Biochemist: This site on a tetratricopeptide repeat protein from Thermoprotei mixes charged side chains with tyrosines and leucines on a mostly helical surface. How does a nanobody cover the greasy parts without stranding the charges?

The target sequence is: MEKNESLEEVKQLIDQGKTYYTEGKYSKAEIMYKQALEILKKKYGEHPDVVMVLKKLGLVYEDQGKHFDAENAYKQAQEILRKYSRSGSS

The starting nanobody is: DVQLVESGGGVVQPGGSLRLSCVASGYTVRGNRFGWYRQAPGKEREKVAHIKEGGGTEYADSAKGRFTISRDESKNTVYLQMNSLRPEDTAAYYCRALVLGRIKFYWGQGTLVTVSS

Here is the predicted structure of the unmutated complex.
Amino acid sequence: MEKNESLEEVKQLIDQGKTYYTEGKYSKAEIMYKQALEILKKKYGEHPDVVMVLKKLGLVYEDQGKHFDAENAYKQAQEILRKYSRSGSS
Amino acid sequence: DVQLVESGGGVVQPGGSLRLSCVASGYTVRGNRFGWYRQAPGKEREKVAHIKEGGGTEYADSAKGRFTISRDESKNTVYLQMNSLRPEDTAAYYCRALVLGRIKFYWGQGTLVTVSS
Repeated sequence: MEKNESLEEVKQLIDQGKTYYTEGKYSKAEIMYKQALEILKKKYGEHPDVVMVLKKLGLVYEDQGKHFDAENAYKQAQEILRKYSRSGSS
Repeated sequence: DVQLVESGGGVVQPGGSLRLSCVASGYTVRGNRFGWYRQAPGKEREKVAHIKEGGGTEYADSAKGRFTISRDESKNTVYLQMNSLRPEDTAAYYCRALVLGRIKFYWGQGTLVTVSS
């Protein structure tokens, strides 16, 4: 039960981030997605949602014109996916 | 492989117009994201405009009302129509793509735009 509270907080942050992103409030969306990412990495490691949040954050950076940050977010997502492929999940 | 090739740059007088083209190969422009960036001498590269996978567009304040980003799926090309050009628009202009299925960004080689009387 306690472990699901952290995942519920992550879902709420992602939902808030999506709302801000849709409204064009990219700086606020960035904050929400960074907080969700921090929780996921700290408590759950390479949770499947880490890749999803990194991709959302990369789009936020791209739309802000922060092209280096966008590329970095996508590189991290690719590295996580590569690890899963190398460990035989594919 | 994915490639982006820009064209349409040149020298133009203030108040003039240019249309930049970015031809994509190795993937379709439909359903992907594209942007135009520019870099003036001694300055950082900055976004000018983008077009989202759903067709929504967004412009930097310096470009609003003067520039229009669009795409033509039949020619696999993204355009930047630049009107009412000013000397401060002088820069190298770069096409940039996010290919969503590859989780990767791509840059074109750039095309030079000089606005000078």

Structural biologist: We can compare each variant with the parent sequence, meaning the best design so far. Both the structures and the effects at the interface are computed, not measured. Numbering is sequential along each chain, with no antibody scheme, and all substitutions are in the binder.

Biochemist: What does p.Phe105Tyr do in CDR3?

Structural biologist: It is expected to reduce affinity greatly. Phe105 lies against target Glu62, Ala70, Glu71 and Tyr74, whereas the variant has no reliable docking. The added hydroxyl may be hard to accommodate there.

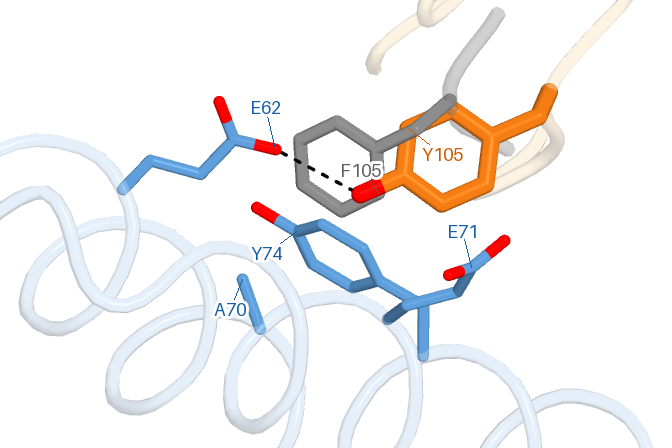
The p.Phe105Tyr site, with the old side chain gray, the new one orange, and target Glu62, Ala70, Glu71 and Tyr74 blue. The close-ups each come from a single predicted structure, whose polar contacts are dashed; some don't hold up in repeat predictions, and the text doesn't count them.

Biochemist: And p.Lys104Tyr/p.Phe105Met?

Structural biologist: That is a much poorer predicted binder, with no trustworthy placement. Lys104 only grazes target Tyr74 and Gln78, so I suspect the loss of the well-packed Phe105 ring, though the substitutions are not separated.

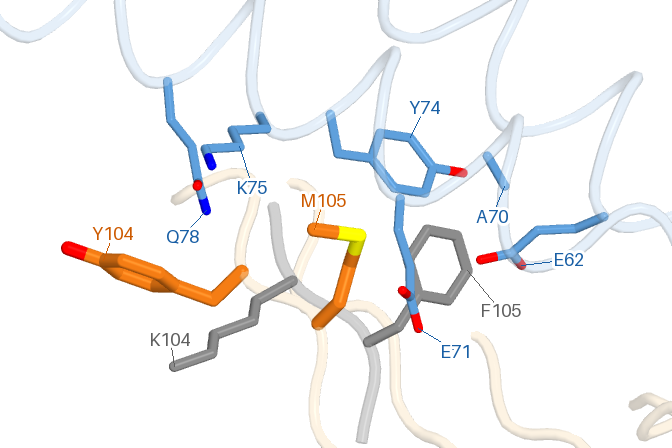
Substitutions p.Lys104Tyr/p.Phe105Met beside target Glu62, Glu71, Tyr74 and Gln78.

Biochemist: What about p.Leu98Gly, also in CDR3?

Structural biologist: Predicted affinity falls sharply. Leu98 rests against target Tyr74, and with glycine the binding mode becomes uncertain. Removing the side chain probably sacrifices that packing and loosens the loop.

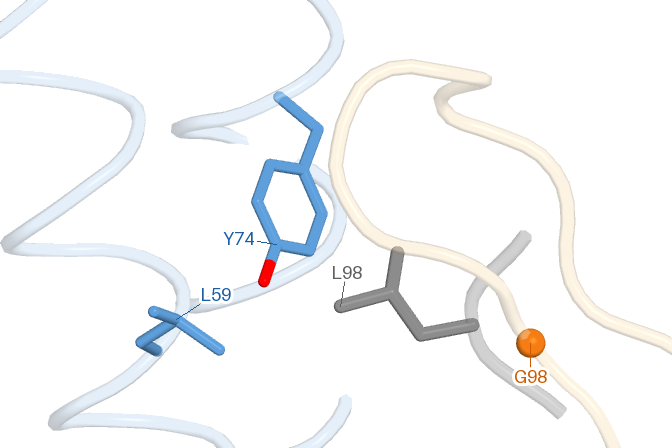
The p.Leu98Gly site with target Leu59 and Tyr74.

Biochemist: How does p.Arg96His/p.Leu98Trp fare?

Structural biologist: It is a far poorer predicted binder and cannot be placed confidently. In CDR3, Arg96 forms salt bridges with target Glu62 and Glu71 and a hydrogen bond to the His67 backbone. Histidine is shorter and mostly neutral, while tryptophan may crowd position 98. Either could be responsible.

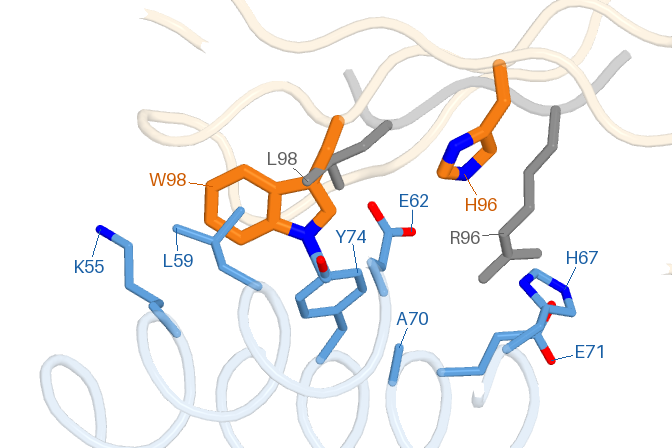
Substitutions p.Arg96His/p.Leu98Trp among target Glu62, His67, Glu71 and Tyr74.

Biochemist: And p.Glu58Met/p.Leu98Ile?

Structural biologist: Expected affinity is about the same, so the parent sequence stays. In CDR2, Met58 keeps the packing against target Tyr26 but lacks the glutamate's hydrogen bond to it. Ile98 still meets target Tyr74 and also touches Glu62, suggesting that a similar aliphatic group can stand in for leucine.

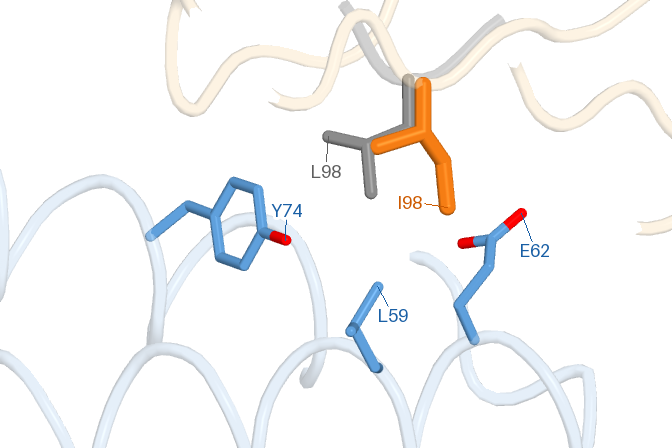
The p.Leu98Ile site with target Leu59, Glu62 and Tyr74.

Biochemist: What happens with p.Leu98Asp?

Structural biologist: It is expected to reduce affinity severely, and no dependable complex emerges. A carboxylate replaces the hydrocarbon against target Tyr74, where it would probably be costly to bury and might repel target Glu62.

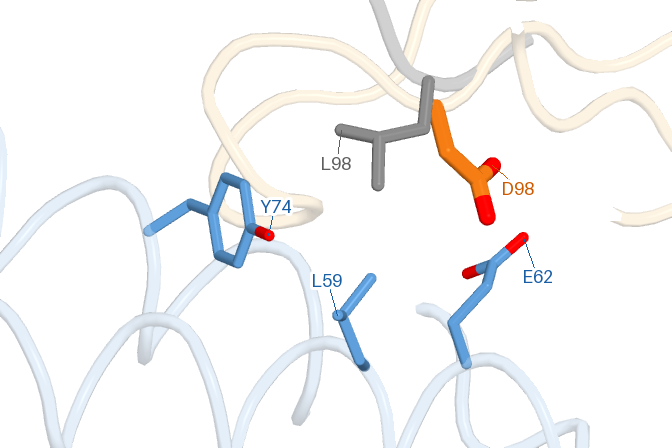
The p.Leu98Asp variant laid onto the parent's pose, with target Leu59, Glu62 and Tyr74.

Biochemist: What of p.Arg33Ser/p.Leu100Phe, in CDR1 and CDR3?

Structural biologist: This is a much poorer predicted binder, with uncertain docking. Arg33 hydrogen-bonds to target Tyr21, lies against Leu59 and pairs with Asp63, a reach serine cannot match. Leu100 only brushes target Leu59. Losing arginine seems the likelier cause, but phenylalanine may contribute.

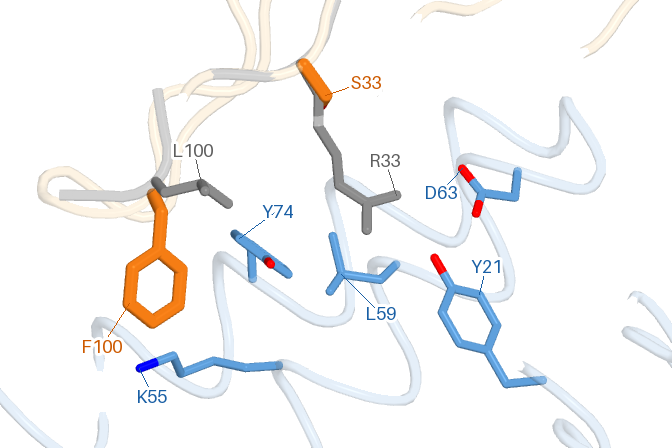
The p.Arg33Ser/p.Leu100Phe variant laid onto the parent's pose, with target Tyr21, Lys55, Leu59, Asp63 and Tyr74.

Biochemist: And p.Arg96Ile alone?

Structural biologist: A large loss of affinity is predicted, with no credible bound arrangement. Isoleucine cannot pair with target Glu62 and Glu71, which suggests that arginine's charge and length matter in their own right.

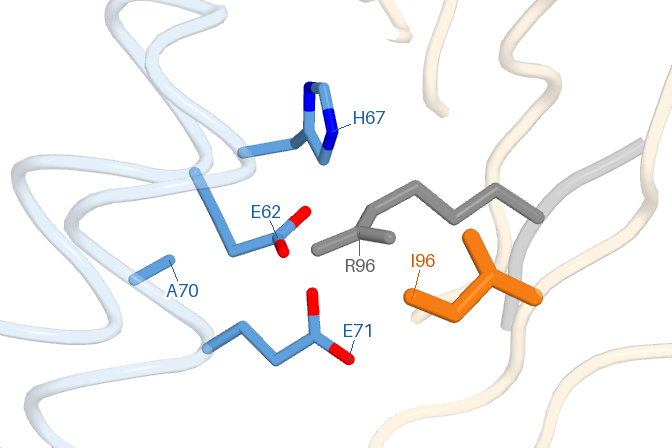
The p.Arg96Ile site with target Glu62, His67, Ala70 and Glu71.

Biochemist: How about p.Arg33Asn/p.Leu98Pro?

Structural biologist: The pair is expected to reduce affinity greatly, and its placement is unresolved. Asparagine cannot replace the salt bridge to target Asp63, and proline may distort the loop facing target Tyr74. Their shares are unknown.

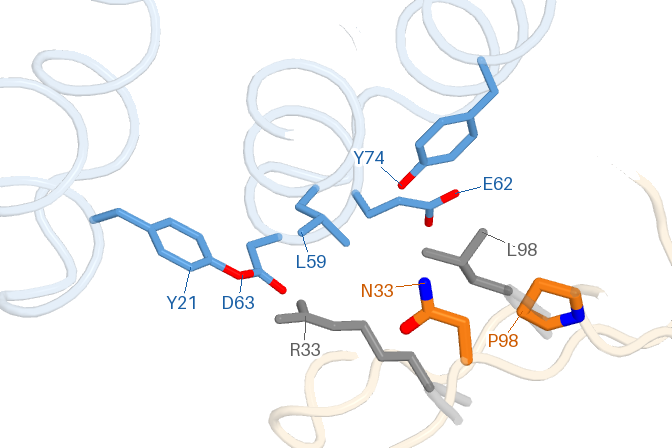
Substitutions p.Arg33Asn/p.Leu98Pro near target Tyr21, Leu59, Asp63 and Tyr74.

Biochemist: What does p.Ile103Met do in CDR3?

Structural biologist: It is expected to enhance affinity, and it enters the parent sequence. Met103 keeps isoleucine's packing against target Lys55, Tyr74 and Gln78, along with the backbone hydrogen bond to Gln78, and also reaches Ala77 and Leu81. That wider nonpolar coverage apparently outweighs a lost hydrogen bond from framework Trp107 to target Glu71.

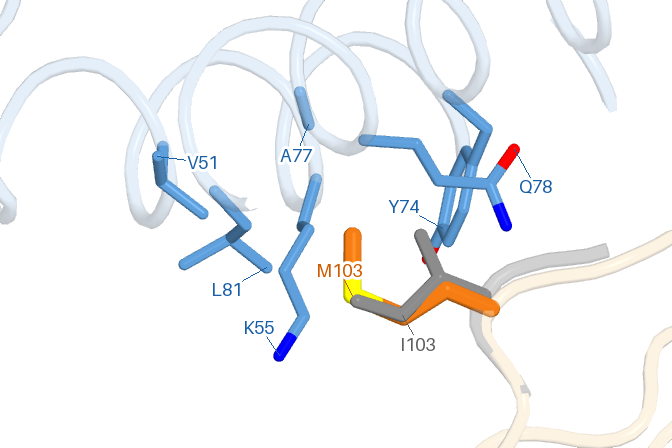
The p.Ile103Met site with target Lys55, Tyr74, Ala77, Gln78 and Leu81.

Biochemist: And p.Arg96His/p.Leu98Pro on that background?

Structural biologist: It makes a far poorer predicted binder, without a reliable pose. It probably gives up both the charge pairing with target Glu62 and Glu71 and leucine's fit against target Tyr74.

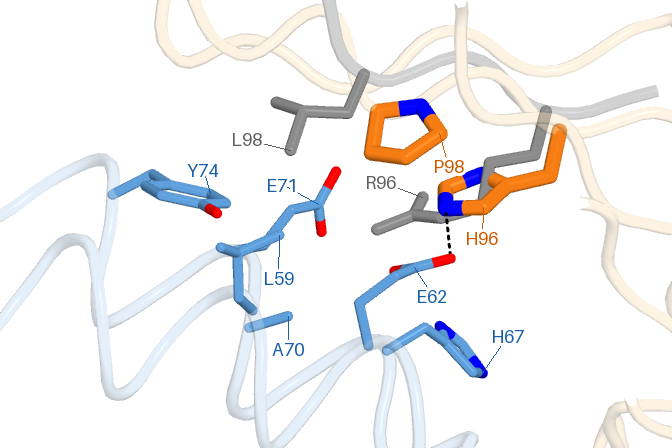
Substitutions p.Arg96His/p.Leu98Pro beside target Glu62, His67, Glu71 and Tyr74.

Biochemist: What about p.Met103Leu?

Structural biologist: Predicted affinity is essentially unchanged, and methionine stays. Leucine loses target Leu81 and the backbone hydrogen bond to Gln78, while binder Trp107 regains its bond to target Glu71. These changes may offset each other.

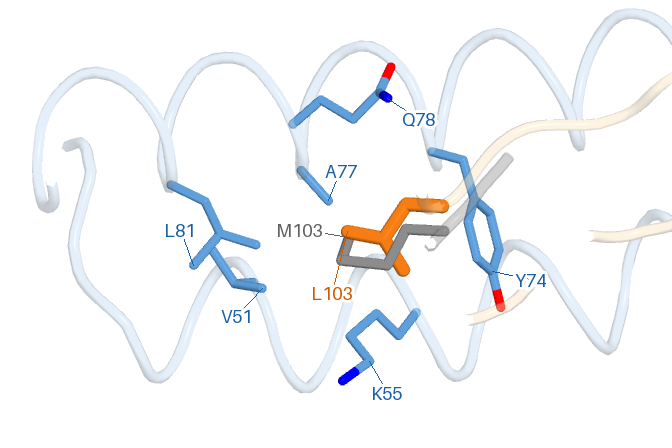
The p.Met103Leu site with target Lys55, Tyr74, Ala77, Gln78 and Leu81.

Biochemist: How does p.Arg30Ser/p.Leu100Asp compare?

Structural biologist: It is a better predicted binder, and both substitutions carry forward. Leu100 hardly reaches target Tyr74 in the parent sequence, whereas Asp100 forms a salt bridge with target Lys55, although the Met103 backbone loses its bond to target Gln78. Position 30, in CDR1, has no stable contact before or after. The new charge pair is the plausible explanation, but neither substitution appears alone.

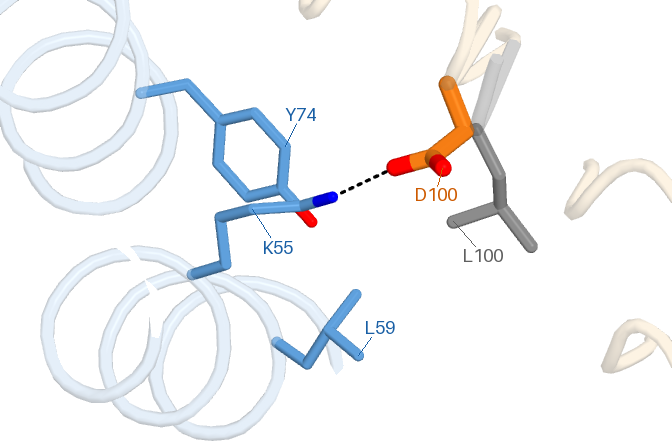
The p.Leu100Asp site with target Lys55, Leu59 and Tyr74.

Biochemist: And p.His50Phe in CDR2?

Structural biologist: It is a comparable predicted binder, so histidine remains. Either ring sits against target Asp63. Framework Lys47 loses a hydrogen bond to the target Glu62 backbone, apparently at little net cost.

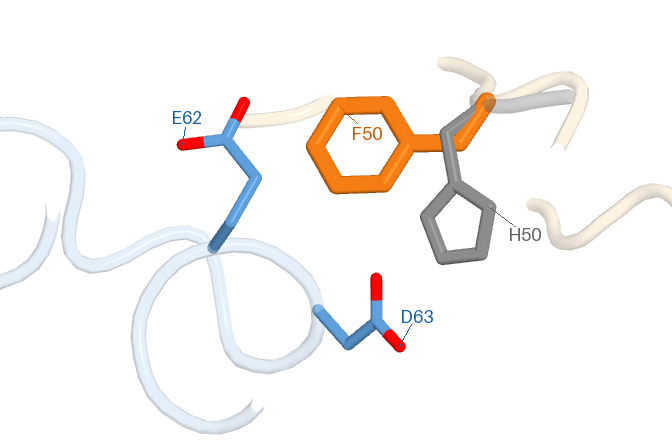
The p.His50Phe site with target Glu62 and Asp63.

Biochemist: What comes of p.Arg96Trp/p.Asp100Glu?

Structural biologist: Expected affinity drops steeply, and the docking becomes unreliable. Tryptophan brings bulk but no positive charge to target Glu62 and Glu71. Glu100 keeps the charge that pairs with target Lys55, so I suspect position 96 more, as p.Arg96Ile also suggests.

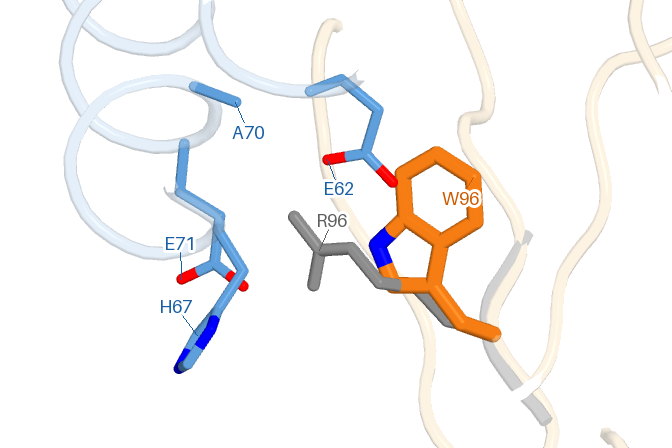
The p.Arg96Trp site laid onto the parent's pose, with target Glu62, His67, Ala70 and Glu71.

Biochemist: What about p.Glu58Asn/p.Met103Phe?

Structural biologist: Together they are expected to enhance affinity, giving a new parent sequence. Asn58 trades contact with target Tyr26 for a hydrogen bond to Asp63, perhaps also easing repulsion between acids. Phe103 covers the same target residues as methionine, possibly more snugly. Elsewhere, binder His50 shifts from target Asp63 to Glu62, binder Asp100 gains a hydrogen bond to target Tyr74, and binder Lys47 loses its bond to the target Glu62 backbone. Neither substitution can take the credit alone.

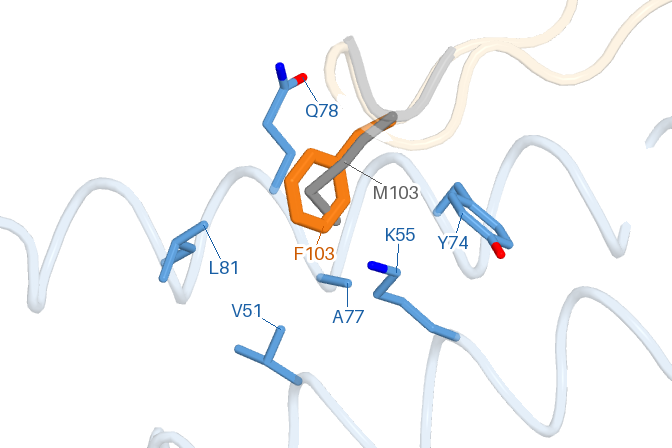
The p.Met103Phe site with target Lys55, Tyr74, Ala77, Gln78 and Leu81.

Biochemist: And p.Arg96Leu?

Structural biologist: That is a much poorer predicted binder. Leucine still touches target His67 but loses the bond to its backbone and the salt bridges to Glu62 and Glu71. Binder Phe105 gains contact with target His67, while binder Asp100 loses its bond to target Tyr74. Nonpolar packing seems unable to replace the charge pairing.

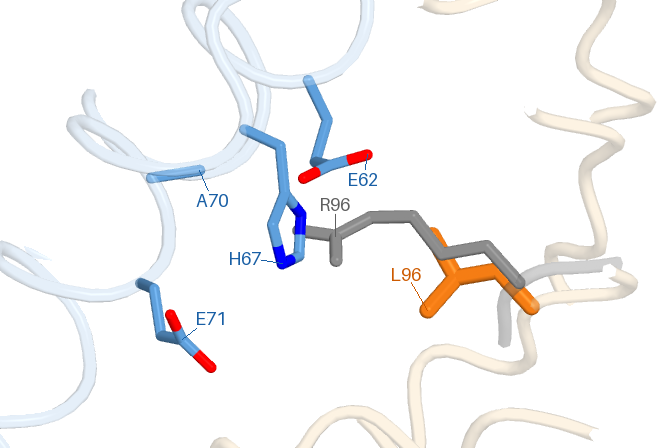
The p.Arg96Leu site with target Glu62, His67, Ala70 and Glu71.

Biochemist: What does p.Lys52Leu/p.Asn58Glu do in CDR2?

Structural biologist: It is expected to reduce affinity greatly. Lys52 hydrogen-bonds to target Tyr26 and forms a salt bridge with Asp63, which leucine scarcely reaches. Glu58 bonds to target Tyr26 instead of Asp63. Since earlier parent sequences tolerate Glu58, losing lysine probably matters more, though both substitutions withdraw a partner from that aspartate.

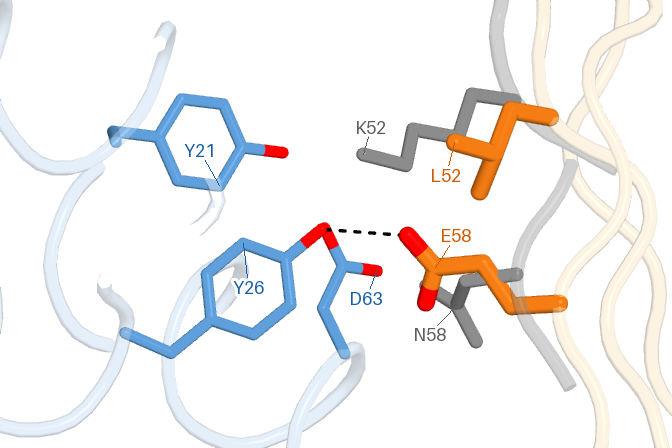
Substitutions p.Lys52Leu/p.Asn58Glu beside target Tyr21, Tyr26 and Asp63.

Biochemist: Which design is best overall?

Structural biologist: The one carrying p.Arg30Ser/p.Glu58Asn/p.Leu100Asp/p.Ile103Phe. It is a far better predicted binder than the start, with moderate confidence in its modelled interface.

Its sequence is: DVQLVESGGGVVQPGGSLRLSCVASGYTVSGNRFGWYRQAPGKEREKVAHIKEGGGTNYADSAKGRFTISRDESKNTVYLQMNSLRPEDTAAYYCRALVDGRFKFYWGQGTLVTVSS

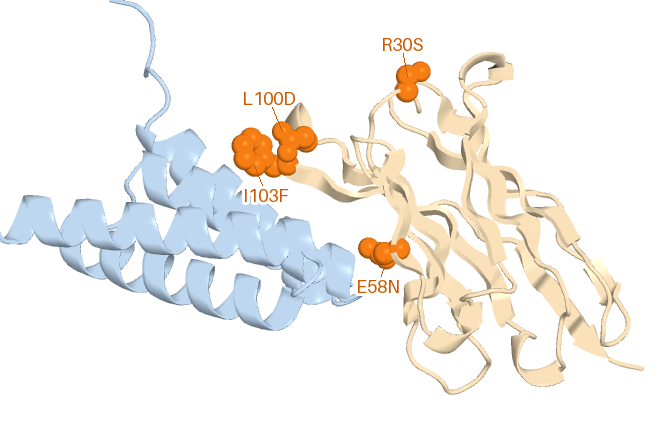
The whole final complex, with the target pale blue, the binder pale orange, and side chains that differ from the start as orange spheres.

Biochemist: So what does this target want from a binder?

Structural biologist: The predictions favor long, positive side chains facing its acids. Binder Arg96 against target Glu62 and Glu71 is the clearest case. Binder Arg33 and Lys52 around target Asp63 also appear important, although that evidence comes from paired substitutions. With the same caveat, they favor aspartate at binder position 100, facing target Lys55, and a neutral amide at 58.

Around target Tyr74, they favor nonpolar binder residues: leucine or perhaps isoleucine at 98, phenylalanine at 105, and a large hydrophobe at 103 extending toward target Ala77 and Leu81. Methionine and leucine are comparable there, and the best design has phenylalanine. They argue against removing those positive charges, putting glycine or aspartate at 98, or adding a hydroxyl to the ring at 105.